The target was a SirA family protein from Ferroglobus.

Target sequence: MEADKILDLSGEVCPVTAIKTRAEFNKLREGETLKVVFTSKKSAESVAAEFRKNLVKAYVDGNKYVLILKR

Starting nanobody, numbered sequentially along the chain: EVKLVESGGGLVQPGGSLRLSCAASGSSSSLNAMGWYRQTPGKQRDLVADIFSDFLSFYGDSVKGRFTISRDNTKNTVYLQMNSLKPEDTAVYYCYGTDNSGNEYWGQGTQVTVSS

All structures and binding outcomes here were computed, and none was measured by experiment.

The first variant changed the binder's Ala33 to Val and Gly102 to Leu, replacing residues with no steady target contact. Predictions placed it above the starting design, and it became the baseline. Val33 stayed out of contact, while Leu102 in CDR3 lay against the target's Val56 and Lys70. Added nonpolar burial may have helped, though other contacts also shifted.

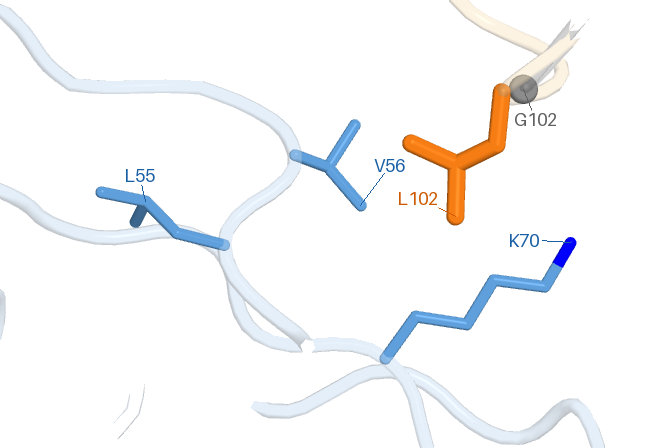
Gly102 to Leu near target Leu55, Val56 and Lys70, with the old binder superimposed on the new pose (old side chain gray, new orange, target residues blue). In every panel, a dashed line is a polar contact in that particular model; the discussion ignores those that don't recur across predictions.

Leu56 to Gly was paired with Tyr96 to Trp. The CDR2 leucine had rested on the target's helical Glu45 and Ala48, and the tyrosine had hydrogen-bonded to target Arg52. The pair was predicted to hurt binding. Gly56 only grazed Glu45 and Trp96 made no steady contact, so either loss could have been responsible.

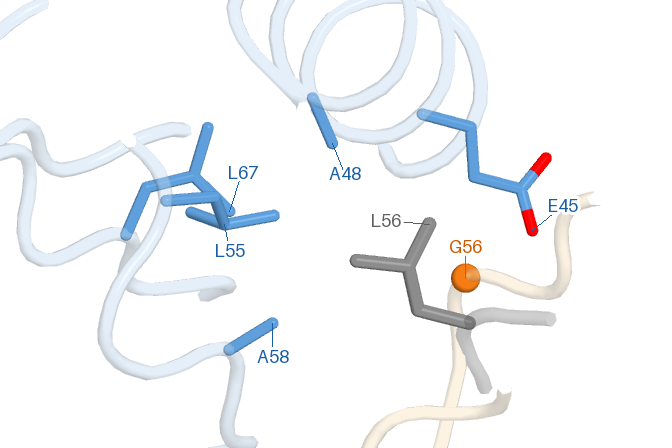
Leu56 to Gly near target Glu45, Ala48 and Leu55.

Leu56 to Val and Phe58 to Leu altered two binder residues that together covered the target's Glu45, Ala48, Ala49 and Arg52. Computationally, this variant bound far less favorably than the baseline. No reliable pose emerged, but the smaller side chains may have covered the helix poorly.

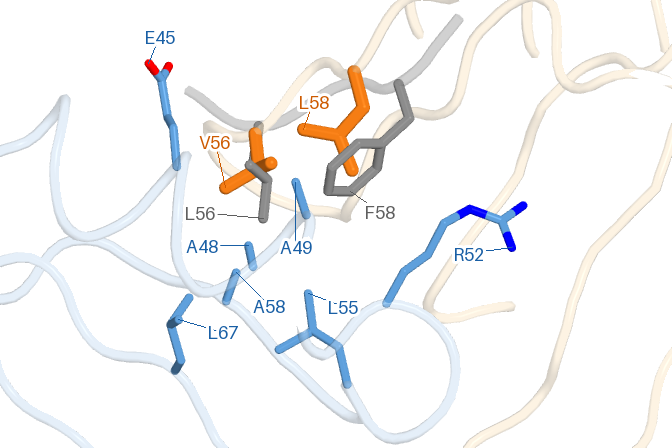
Leu56 to Val and Phe58 to Leu near target Glu45, Ala48, Ala49 and Arg52.

Asn32 to Arg accompanied Tyr96 to Leu. In CDR1, Asn32 had hydrogen-bonded to the backbone of target Val56, while Tyr96 had bonded to target Arg52. The prediction was a looser binder. Arg32 kept the backbone bond, but Arg52 lost both the tyrosine and the binder's Leu47, a plausible source of the decline.

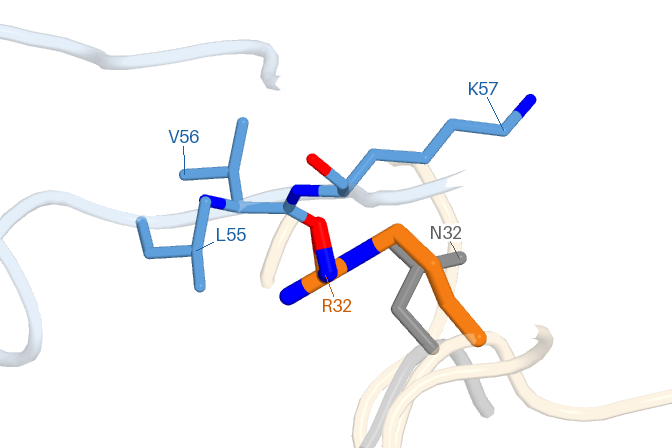
Asn32 to Arg near target Leu55, Val56 and Lys57.

Asp50 to Lys and Phe55 to Tyr came next. The aspartate had formed a salt bridge with target Arg52, and the phenylalanine had nestled among target Lys41, Ala58, Tyr59, Val60 and Tyr65. The modelled binder engaged less tightly than the baseline. Its pose was uncertain, but a lysine facing Arg52 would turn attraction into repulsion. The tyrosine's own effect remained unknown.

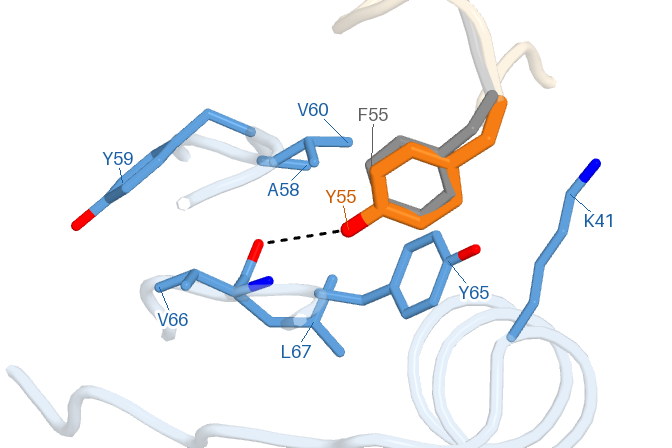
Phe55 to Tyr near target Lys41, Ala58, Val60 and Tyr65.

Phe55 to Ser altered the same ring, alongside Leu102 to Ile at the contact with target Val56 and Lys70. Predictions put this variant far below the baseline. It had no dependable pose. Serine would probably leave the ring's largely nonpolar site empty, although isoleucine's different branching may also have mattered.

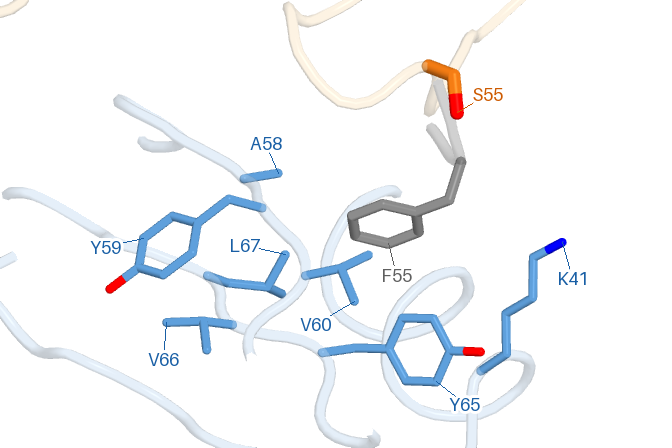
Phe55 to Ser near target Lys41, Val60 and Tyr65, with the variant superimposed on the earlier pose.

Phe55 to Trp was combined with Asp54 to Pro, at a neighboring binder position without steady contact. The substitutions were predicted to help binding and were carried forward. Trp55 kept all the phenylalanine's partners and added target Ala44 and Glu45, suggesting that the larger ring filled the site between helix and strands more completely. Pro54 made no steady contact but may have stiffened the loop.

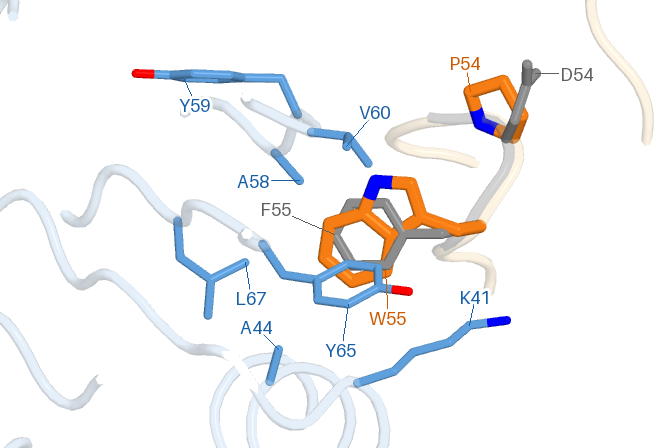
Phe55 to Trp and Asp54 to Pro near target Lys41, Ala44, Val60 and Tyr65.

Phe52 to Ser and Ser53 to Ala followed in CDR2. The phenylalanine had touched target Arg52 and Leu55, and the serine target Ala58. In the model, this variant bound far more favorably and became the baseline. Ser52 only brushed the target, and Ala53 kept the Ala58 contact. Elsewhere, the binder's Ser101 gained a backbone hydrogen bond to target Lys70, against which Leu102 also settled. Removing bulk may have let the loops seat better, though the local contacts did not explain so large a gain.

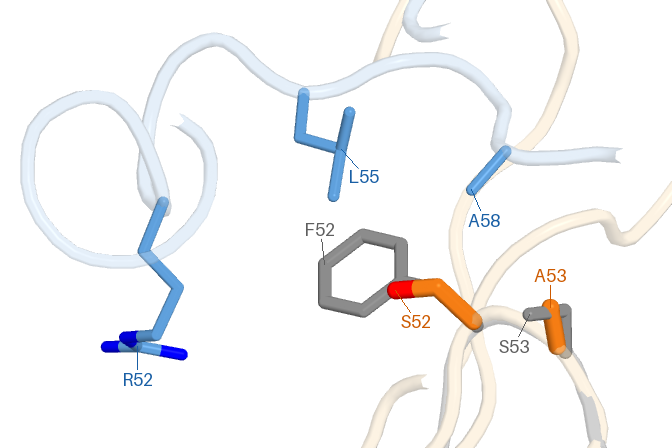
Phe52 to Ser and Ser53 to Ala near target Arg52, Leu55 and Ala58.

Ala53 to Trp and Asn100 to Trp replaced binder residues lying against target Ala58 and Met1, respectively. A far looser binder was predicted. The model found no convincing pose, perhaps because one or both sites lacked room for an indole ring.

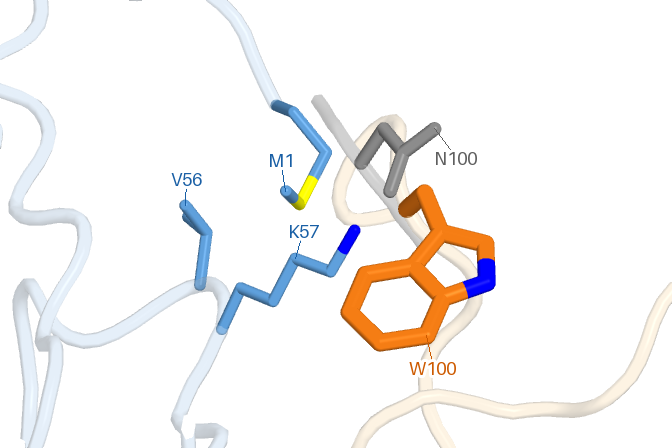
Asn100 to Trp near target Met1, Val56 and Lys57.

Leu56 to Pro and Leu102 to Gly replaced one leucine on target Glu45 and Ala48 and another on target Asn54, Val56 and Lys70. Modelled engagement was far weaker than the baseline's. With no trustworthy pose, the cause could only be inferred: two nonpolar contacts were probably lost, and proline may have distorted CDR2.

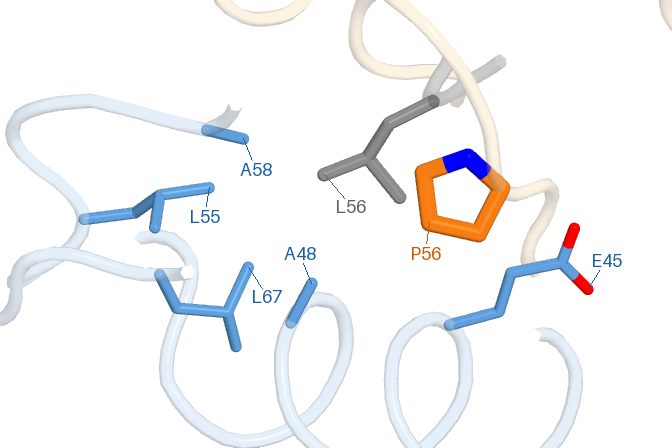
Leu56 to Pro near target Glu45, Ala48 and Leu55.

Phe58 to Asp was joined by Tyr96 to Ile. The phenylalanine had covered target Ala48, Ala49 and Arg52, whereas the tyrosine by then only skimmed Arg52. Predictions ranked the variant far below the baseline. Asp58 formed a salt bridge with Arg52 but left the alanines, Ile96 made no steady contact, and the binder's Ser101 lost its hydrogen bond. An extra charge pair apparently could not compensate.

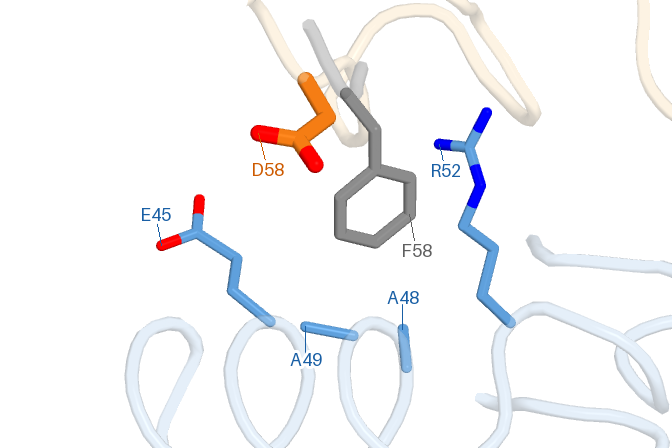
Phe58 to Asp near target Ala48, Ala49 and Arg52.

Leu56 to Tyr and Ser101 to Tyr altered the contact with target Glu45 and Ala48 and the residue whose backbone bonded to target Lys70. The pair was predicted to hurt binding greatly. Tyr101 preserved that bond, while Tyr56 traded Glu45 for target Leu55. The binder's Trp55 lost target Lys41 and its Phe58 lost target Ala48, suggesting that the ring at 56 disturbed its neighbors.

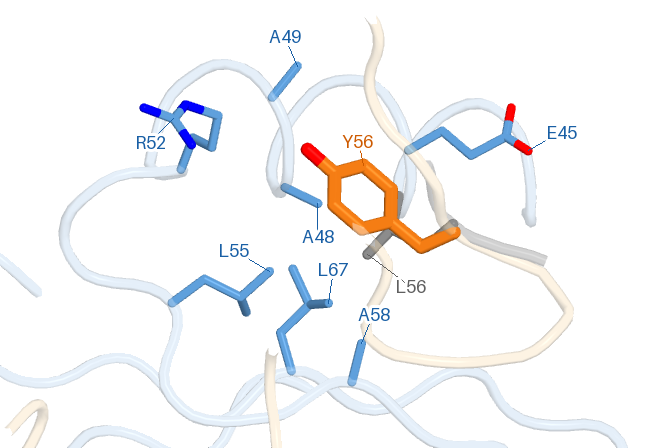
Leu56 to Tyr near target Glu45, Ala48 and Leu55.

Phe58 to Tyr, over target Ala48, Ala49 and Arg52, was tried with Ser101 to Asp, beside target Lys70. Computed binding was comparable to that of the baseline, which was retained. Tyr58 kept Ala49 and Arg52, Asp101 formed a salt bridge with Lys70, and the binder's Tyr96 regained its bond to Arg52. These gains may have offset the lost contacts with Ala48 and between the binder's Leu102 and Lys70.

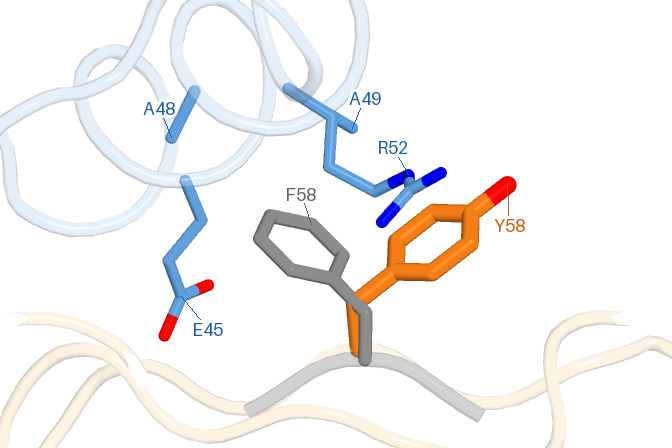
Phe58 to Tyr near target Ala48, Ala49 and Arg52.

Ser52 to Tyr and Asn103 to Arg replaced a serine that grazed target Leu55 and Ala58 and an asparagine with no steady contact. The binder was predicted to be looser. Tyr52 touched Leu55 and hydrogen-bonded to the backbone of target Arg52, while Arg103 found no partner. The binder's Ser101 and Leu102 both lost target Lys70, consistent with a ring at 52 hindering the seating of CDR3.

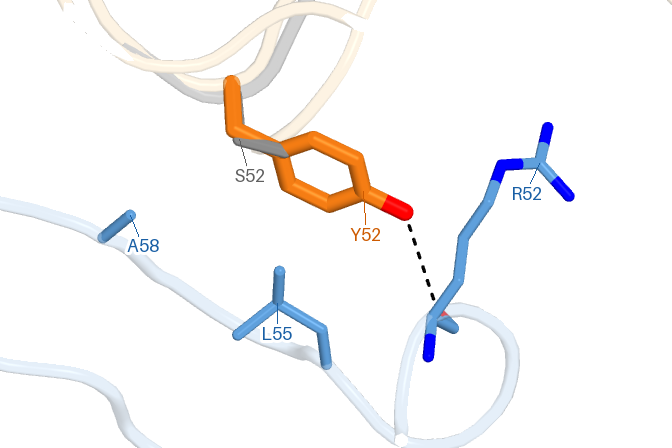
Ser52 to Tyr near target Arg52, Leu55 and Ala58.

Leu56 to Asp and Asp99 to Gly changed the binder residue on target Glu45 and Ala48 and one that brushed target Val56. The modelled variant engaged far less tightly. The pose shifted, Asp56 scarcely reached Glu45, and Gly99 had no steady contact. The framework's Tyr37 and Leu47 also lost target Arg52. Replacing a nonpolar contact with a carboxylate beside Glu45 was a likely cause.

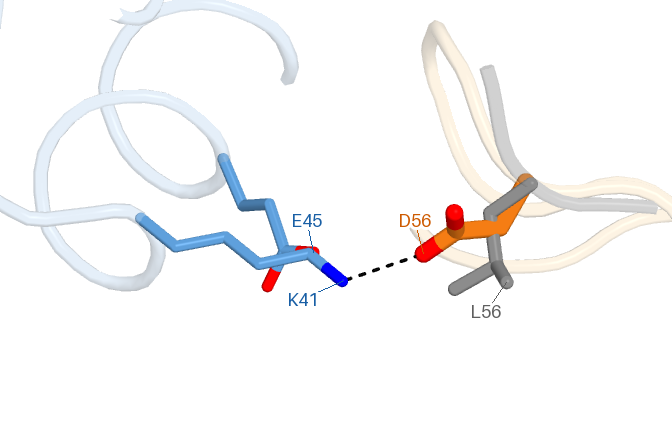
Leu56 to Asp near target Lys41 and Glu45, with the old binder superimposed on the new pose.

Ala53 to Phe and Asn100 to Ile revisited the contacts with target Ala58 and Met1. Predictions placed this variant far below the baseline. No reliable pose was found. Crowding at 53 would fit both this and the tryptophan variant, but each also removed Asn100.

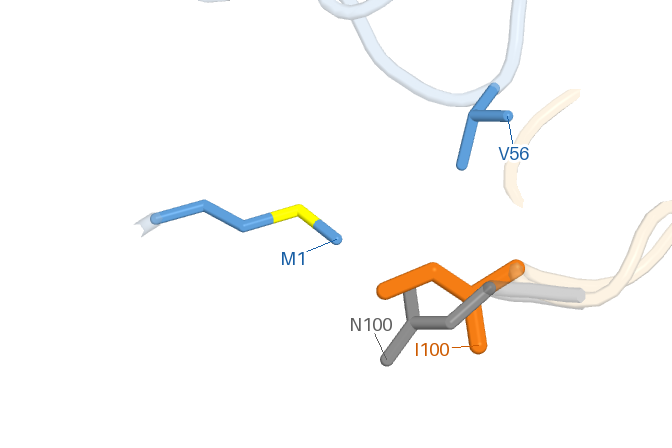
Asn100 to Ile near target Met1 and Val56.

The best design, predicted to bind far better than the start and with a confidently modelled interface, carried Ala33 to Val, Phe52 to Ser, Ser53 to Ala, Asp54 to Pro, Phe55 to Trp and Gly102 to Leu.

Final sequence: EVKLVESGGGLVQPGGSLRLSCAASGSSSSLNVMGWYRQTPGKQRDLVADISAPWLSFYGDSVKGRFTISRDNTKNTVYLQMNSLKPEDTAVYYCYGTDNSLNEYWGQGTQVTVSS

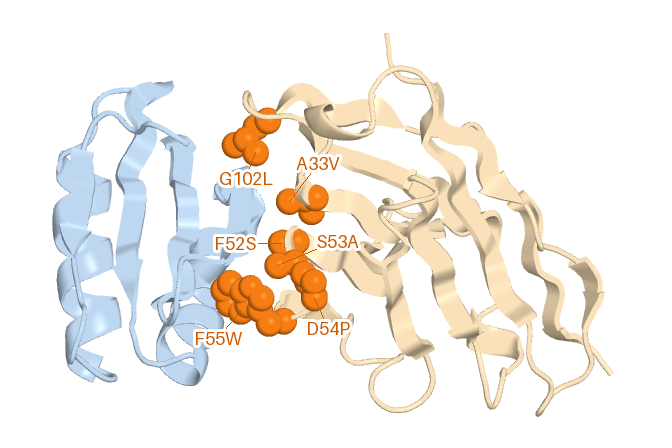
The final complex, with the target pale blue, the binder pale orange and side chains that differ from the start as orange spheres.

The predictions favored an interface built around CDR2: tryptophan at binder position 55 between the target's helix and strands, with leucine at 56 and an aromatic ring at 58 covering the helix. Small residues suited binder positions 52 and 53. Target Arg52 was held by a salt bridge from Asp50, a hydrogen bond from Tyr37 and packing from Leu47. The binder's Asn32 bonded to the backbone of target Val56, while Leu102 and the backbone of residue 101 secured the region around target Lys70.

The predictions disfavored bulk at binder positions 52 and 53, a positive charge at 50, serine at 55, loss of the ring at 58 and every tested replacement of Leu56. Because substitutions always came in pairs, each of these preferences remained an inference.